How can an antibody grip a surface that is charged, polar and oily all at once? The site on the POTRA domain of cell division protein DivIB, from Pediococcus pentosaceus, mixes flexible lysines, small hydrogen-bonding groups and hydrophobic side chains across helix, strand and loops. Any polar group that a binder buries gives up water and needs a partner in return.

Target sequence: SRVQKFSVSGNKRVSTAKILKNVSIKKNDVILTSIFKEGKFENNLLKKNTDIKDATVSISWSGKVKIKVKEN

Starting antibody Fv: VH: QVQLVQSGAEVKKPGASVKVSCKASGYDLDFLQFNWVRQAPRQGLEWMGMIDLNSGEKRYAQKFKDRVTMTRDTSTSTVYMELSSLRSEDTAVYYCARFPLEYIYDEEDYWGQGTLVTVSS VL: DIVMTQTPLSLSVTPGQPASISCRSSESLLLGDGDYGLYWYLHKPGQPPQLLIYLGSNRASGVPDRFSGSGSGTDFTLKISRVEAEDVGVYYCMQHGTDYGTFGGGTKVEIK

Predicted complex (target, then binder):
Amino acid sequence: SRVQKFSVSGNKRVSTAKILKNVSIKKNDVILTSIFKEGKFENNLLKKNTDIKDATVSISWSGKVKIKVKEN
Amino acid sequence: QVQLVQSGAEVKKPGASVKVSCKASGYDLDFLQFNWVRQAPRQGLEWMGMIDLNSGEKRYAQKFKDRVTMTRDTSTSTVYMELSSLRSEDTAVYYCARFPLEYIYDEEDYWGQGTLVTVSS
Amino acid sequence: DIVMTQTPLSLSVTPGQPASISCRSSESLLLGDGDYGLYWYLHKPGQPPQLLIYLGSNRASGVPDRFSGSGSGTDFTLKISRVEAEDVGVYYCMQHGTDYGTFGGGTKVEIK
């Protein structure tokens, strides 16, 4: 019932660390509340990373957060 | 389980280069940012640099920036550290490591088993 | 570059007695949410470094509660309330951000 794992993909120039810093999801966050905020997390990435054209944040009930980005 | 497996021990002469590999395996390989750390005999741990497996972004410690090259092969989840113009003081155990990820509060770290590089005439 | 300074360089401790190790950074290690990017490691011969404390004060999984970290800003302390024989080794503080890491010089802990 809590976030346990992260995966980041699609980044060829933007570092994984920078993406994680700006997504604002942490290990052990409550999944239920985080799932309702997927769009907010995506918008935060786009606002804070001008090199990212598109972002998808998916949070599974297993506690895996998938972050897929498309760079400009 | 995440596992970092490094290449085997090497013996080199002064002036040569050495290239150490670090292969990551495990089903939930996240955040493929890898650090290289060495320890010479009777000395402390020394950070050499890092490379992001996905983006290829790298940073080198100032002390090593003119002699170190870090590369990666995303298809094999392997990172490499090459140190050139070797001297006797480069004799050390070299580790690859994934440090805790502070921005997501992930306390897990992973260290390779270490690679002994001996530089002697 | 952030410089990490550890004191003392070595400690010789009678079993069961406390030990205290100091780490000072040249810049604040404060993160944007009130935690500190400061880590403590124990390095024993023949093994990779073992994480003890993360984010300044949080004990890593499996680490005994006799280890504690504290501090803020540029000043951090690792305490061992009762030193045991298995605690022998060299202790390092480390900082790292998104792109950079730095170790302190190390503190060797021995049993008298």

Numbering runs sequentially along each chain. Antibody residues are marked heavy or light, and all other numbered residues belong to the target. At the start, heavy CDR-H1 lies against Phe6 and Leu20, CDR-H2 follows the stretch from Asn11 to Thr16, and CDR-H3 meets Lys21, Lys26 and Lys27.

Each mutant is compared with the parent, the best design up to that point. All structures and outcomes here are computed predictions, judged at the binding interface, rather than measurements.

## Heavy Y105P

Does the heavy Y105P mutant outperform the parent at binding? No, it is predicted to underperform. Heavy Tyr105 in CDR-H3 rests against target Lys26, whose long hydrocarbon stem suits an aromatic ring. Proline removes that ring and constrains the backbone. Either change could matter, but the mutant cannot be placed reliably on the target.

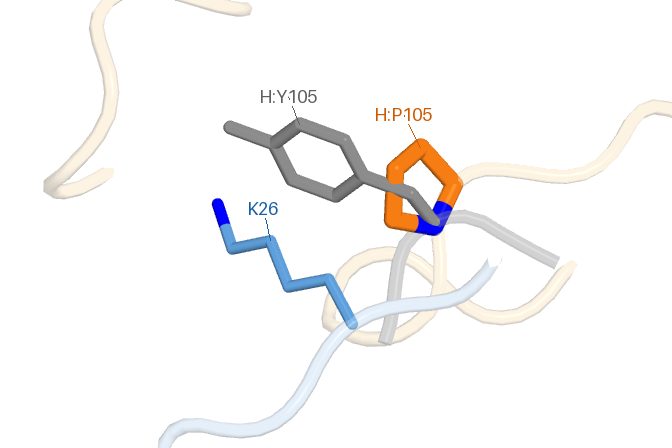
Heavy Y105P beside target Lys26, with the old side chain gray, the new one orange and the target blue. Throughout, dashed lines are the polar contacts of just the one model drawn; only those that persist from model to model count as bonds in the text.

## Heavy D106H

Consider heavy D106H. Does it raise, lower or preserve binding? It lowers predicted binding. Heavy Asp106 lies against target Lys27 and forms a salt bridge with it. The mutant's pose is uncertain, but a mostly neutral histidine is unlikely to replace that charge pairing.

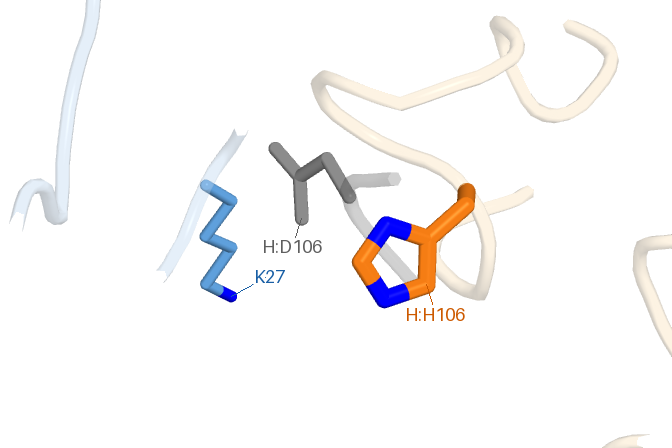
Heavy D106H beside target Lys27.

## Heavy D52L

Would heavy D52L compromise the antibody's hold on the target? Yes, the predicted loss is large. Heavy Asp52 in CDR-H2 hydrogen-bonds to both the backbone and side chain of target Thr16, at the start of a helix. No dependable pose emerges with leucine, which presumably leaves those polar groups facing a side chain unable to bond with them.

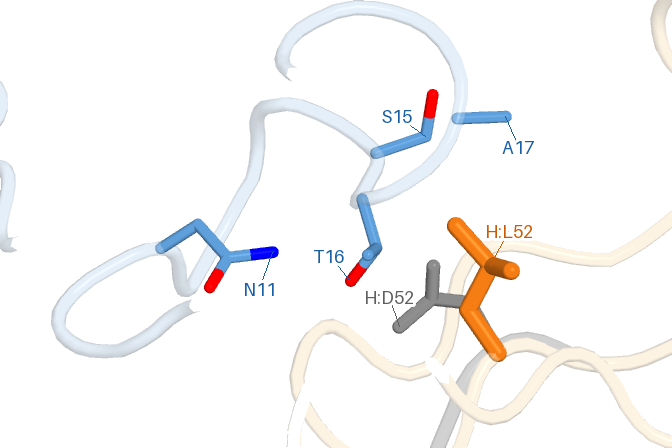
Heavy D52L laid onto the parent's pose, near target Asn11, Ser15, Thr16 and Ala17.

## Heavy Y103K

Does heavy Y103K affect how the antibody binds? It seems to: predicted binding weakens sharply. Heavy Tyr103 in CDR-H3 leans on target Lys21, while its backbone hydrogen-bonds to Lys26. Another positive charge among these lysines may be repelled, although there is no trustworthy mutant structure to show it.

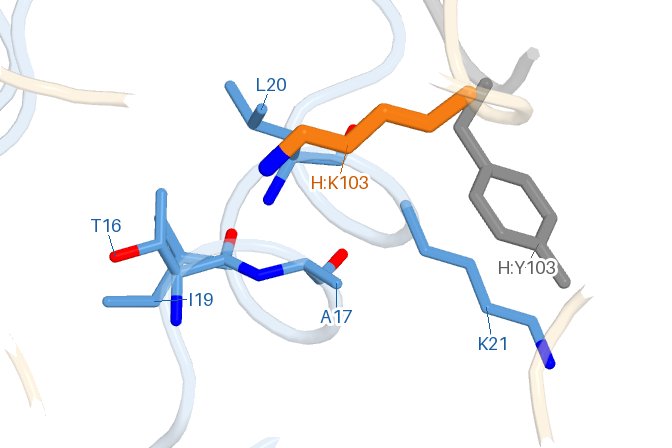
Heavy Y103K laid onto the parent's pose, near target Ala17, Leu20 and Lys21.

## Heavy N54Y

Does heavy N54Y bind better than the parent? No, it is expected to bind less well. Heavy Asn54 in CDR-H2 hydrogen-bonds to target Asn11 and the backbone of Val8. A rigid ring may be too bulky for the space this small amide occupies, though the mutant's own contacts remain unresolved.

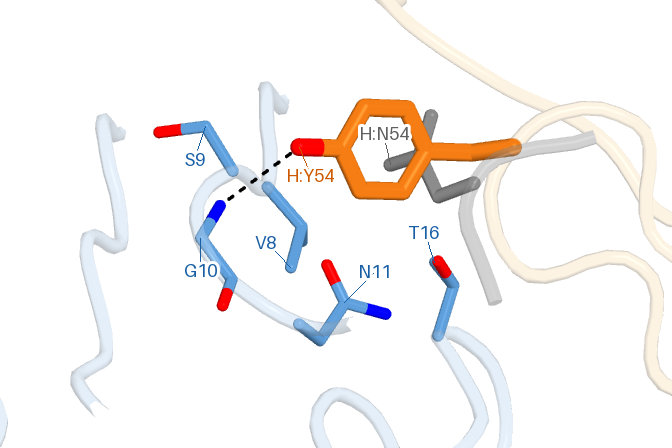
Heavy N54Y near target Val8, Asn11 and Thr16.

## Heavy E108W

Take heavy E108W. Does binding rise, fall or hold steady? It is predicted to fall. Heavy Glu108 in CDR-H3 joins heavy Asp106 in pairing with the charge of target Lys27. Tryptophan cannot form that salt bridge and adds bulk, a plausible explanation given that no firm pose is available.

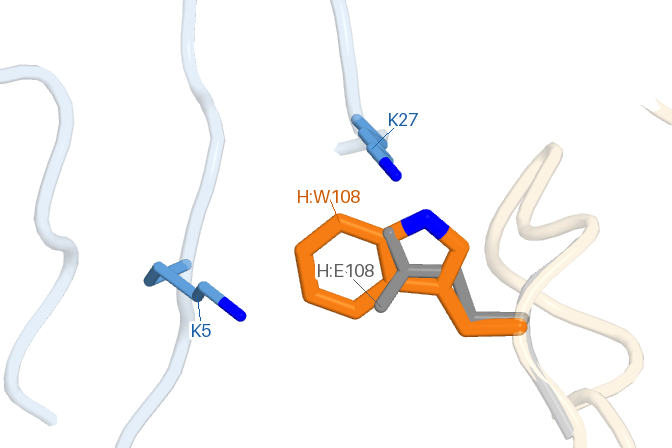
Heavy E108W laid onto the parent's pose, near target Lys5 and Lys27.

## Heavy Y103V

Is heavy Y103V likely to loosen the hold? No, the predicted hold stays about the same. Like tyrosine, heavy Val103 touches target Lys21 and keeps the backbone hydrogen bond to Lys26. Elsewhere, heavy Phe31 loses contact with Val8, Thr16 and Leu20, at no evident net cost. A smaller nonpolar side chain apparently serves where lysine does not, but the parent keeps its tyrosine.

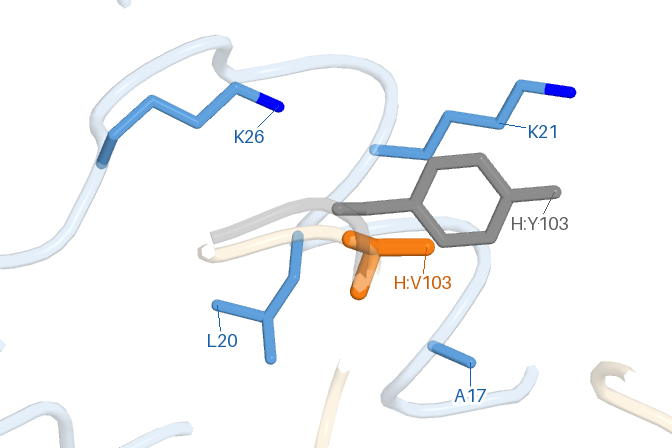
Heavy Y103V with target Ala17, Leu20, Lys21 and Lys26.

## Heavy D106Y

Does heavy D106Y make a difference to binding? Apparently so: computed binding weakens. Tyrosine might lie along target Lys27, but cannot supply aspartate's salt bridge, and the mutant has no well-defined pose. Together with the histidine result, this suggests that negative charge matters here. The starting design remains the parent.

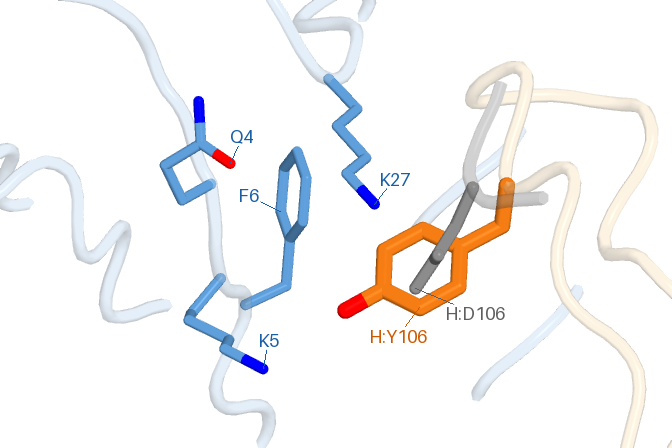
Heavy D106Y near target Gln4, Lys5, Phe6 and Lys27.

## Heavy D52E

Does the heavy D52E mutant outperform the parent? Yes, its predicted binding is far better. Heavy Glu52 keeps aspartate's hydrogen bonds to target Thr16, reaches the backbone of Ala17 as well, and settles against Ser15 and Thr16. Meanwhile, heavy Phe31 leaves Val8 and heavy Ser55 eases away from Arg13.

The first turn of a helix exposes backbone NH groups that welcome a carboxylate, and the extra methylene probably brings the charge within better reach. That also fits the loss with leucine. This mutant becomes the parent.

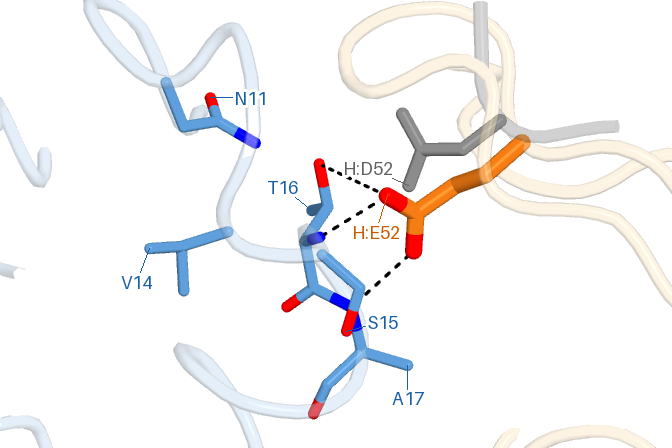
Heavy D52E with target Ser15, Thr16 and Ala17.

## Heavy Y103G

Consider heavy Y103G. Does it strengthen, weaken or preserve binding? It greatly weakens predicted binding. In this parent, heavy Tyr103 covers target Ala17, Leu20 and Lys21. Glycine retains only the backbone hydrogen bond to Lys26. Heavy Asp30 also parts from Ser7, and heavy Glu52 loses its bond to the Thr16 side chain. Read alongside valine and lysine, this suggests that the position needs uncharged bulk against the helix.

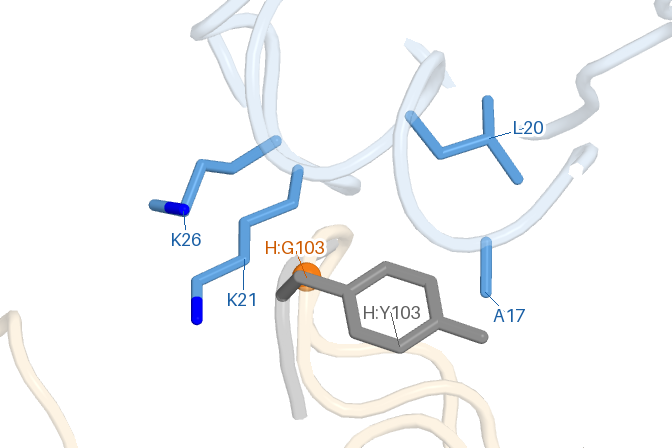
Heavy Y103G with target Ala17, Leu20, Lys21 and Lys26.

## Heavy Q33R

Would heavy Q33R compromise the hold? Yes, it is expected to do so severely. Heavy Gln33 in CDR-H1 only grazes target Ala17, and arginine does the same, so the contacts do not explain the loss. Added positive charge near a lysine-rich surface is one possible cause.

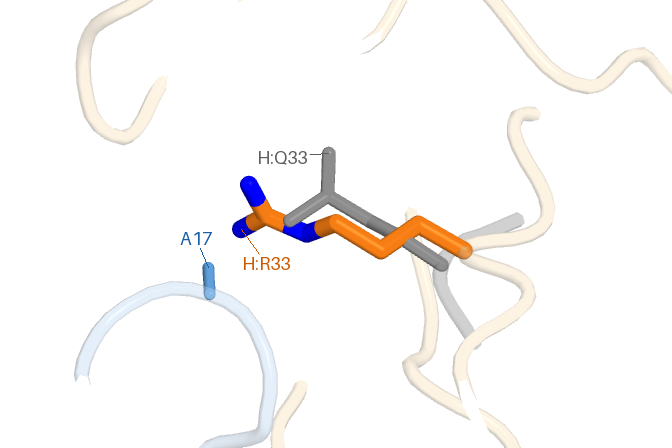
Heavy Q33R beside target Ala17.

## Heavy S55P

Does heavy S55P alter binding? It seems to: predicted binding improves. Heavy Ser55 in CDR-H2 merely skims the target loop from Asn11 to Ser15, whereas proline sits against Lys12 and Ser15. Heavy Glu52 trades its hydrogen bond to the Thr16 side chain for one to Ser15, the backbone of heavy Asn54 gains a bond to Thr16, and heavy Asp30 loses contact with Ser7.

Proline may steady the loop in a shape that matches the target. The substitution is carried forward with heavy D52E.

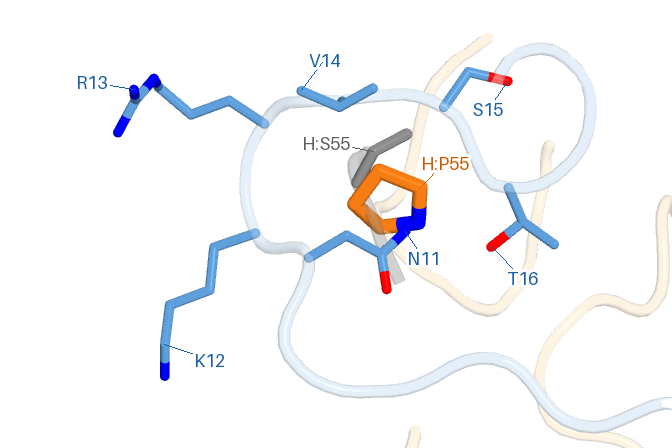
Heavy S55P along target residues Asn11 through Thr16.

## Heavy F31Y

Does heavy F31Y surpass the parent at binding? No, they are predicted to perform alike. Heavy Phe31 in CDR-H1 contacts target Phe6, Thr16 and Leu20, and tyrosine keeps Phe6 and Leu20. Heavy Tyr27 gains contact with Lys5, and heavy Asn54 gains a hydrogen bond to Thr16. Either ring seems able to cover the hydrophobic patch, and the parent stays unchanged.

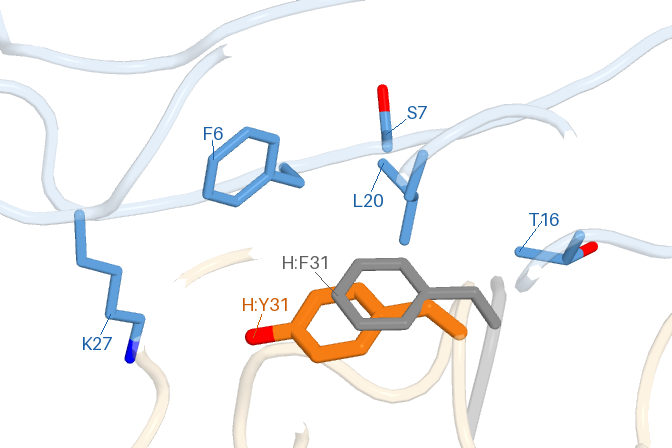
Heavy F31Y with target Phe6, Thr16 and Leu20.

## Heavy E57F

Take heavy E57F. Does it raise, lower or preserve binding? It raises predicted binding. Heavy Glu57 in CDR-H2 hardly reaches target Ser15 in this parent, while phenylalanine rests against it. Heavy Pro55 exchanges contact with Ser15 for Asn11, and light Thr98 meets Ala17 and Lys21. Heavy Asn54 gives up its hydrogen bonds to Asn11 and the Val8 backbone.

Closer packing in place of an underused charge plausibly outweighs those lost bonds. This mutant becomes the parent.

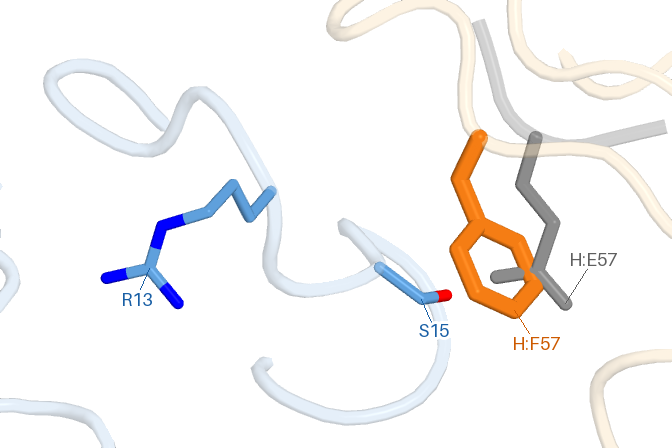
Heavy E57F near target Arg13 and Ser15.

## Heavy P55L

Is heavy P55L likely to weaken the hold? Yes, the modelled hold is much weaker. Leucine touches target Asn11 and Lys12 just as proline does, but heavy Glu52 loses its hydrogen bond to Ser15 and its packing against Ser15 and Thr16. Since both serine and leucine fare worse than proline, the ring's value probably lies in shaping the loop for its neighbors.

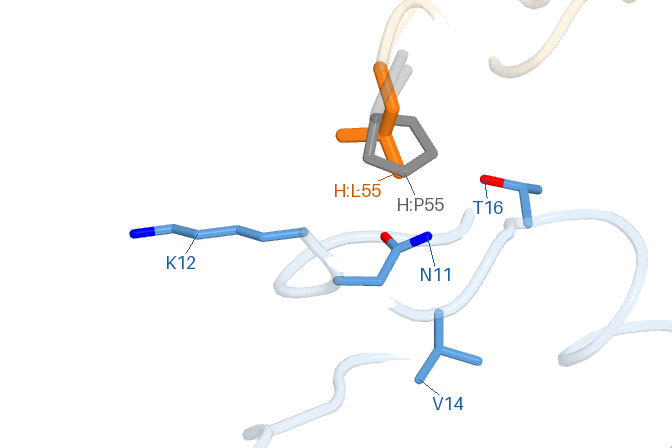
Heavy P55L with target Asn11, Lys12, Val14 and Thr16.

## Heavy N54Q

Does heavy N54Q affect binding? It does not appear to, as predicted binding is about the same. Heavy Gln54 keeps asparagine's backbone hydrogen bond to target Thr16 and adds side-chain bonds to Thr16 and the Asn11 backbone. The cost of ordering and dehydrating a longer side chain may cancel that gain. The parent retains asparagine.

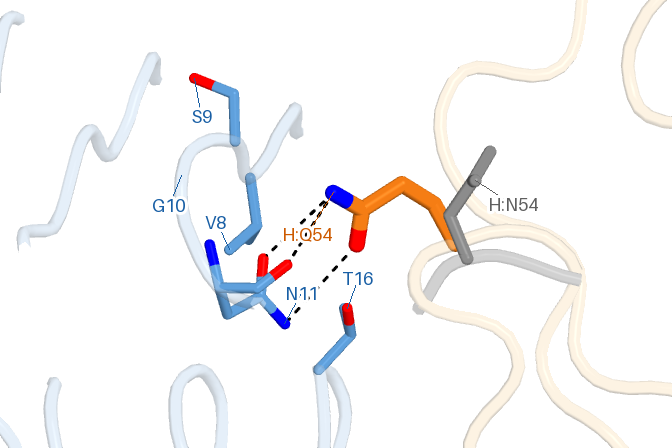
Heavy N54Q near target Val8, Asn11 and Thr16.

## What the target asks of a binder

The best design overall is heavy D52E/S55P/E57F, which has a confidently modelled interface and is predicted to bind far better than the start.

Its sequence: VH: QVQLVQSGAEVKKPGASVKVSCKASGYDLDFLQFNWVRQAPRQGLEWMGMIELNPGFKRYAQKFKDRVTMTRDTSTSTVYMELSSLRSEDTAVYYCARFPLEYIYDEEDYWGQGTLVTVSS VL: DIVMTQTPLSLSVTPGQPASISCRSSESLLLGDGDYGLYWYLHKPGQPPQLLIYLGSNRASGVPDRFSGSGSGTDFTLKISRVEAEDVGVYYCMQHGTDYGTFGGGTKVEIK

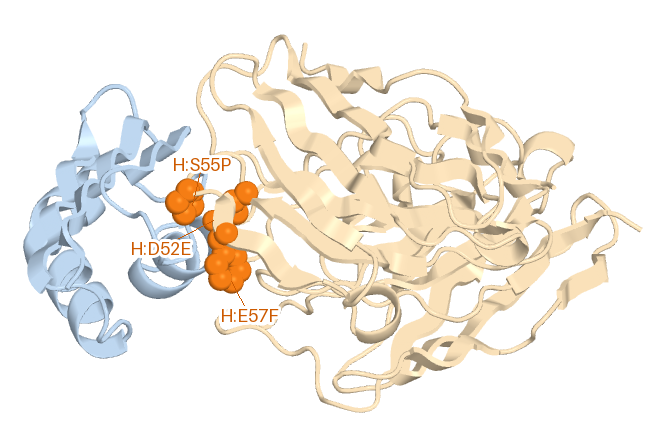
The whole final complex, with the target pale blue, the antibody pale orange and side chains that differ from the start as orange spheres.

In CDR-H2, the predictions favor a carboxylate long enough to reach the backbone of target Thr16 and Ala17, as heavy Glu52 does. They also favor rigid heavy Pro55 beside Asn11 and Lys12, and aromatic heavy Phe57 against Ser15. Either amide serves at heavy position 54.

Against the helix, they favor uncharged bulk at heavy position 103 and accept either phenylalanine or tyrosine at heavy position 31. Heavy Ile104, never varied here, covers Phe6 and Leu20 and bonds backbone to backbone with Lys27. The lysine loop is best met by heavy Tyr105 along Lys26 and acidic heavy Asp106 at Lys27. Heavy Glu108 is also preferred to tryptophan, although its salt bridge is absent from the final model.

The predictions disfavor adding positive charge at heavy positions 33 or 103, removing the acids at heavy 52, 106 or 108, and placing tyrosine at heavy 54, leucine at heavy 55, glycine at heavy 103 or proline at heavy 105.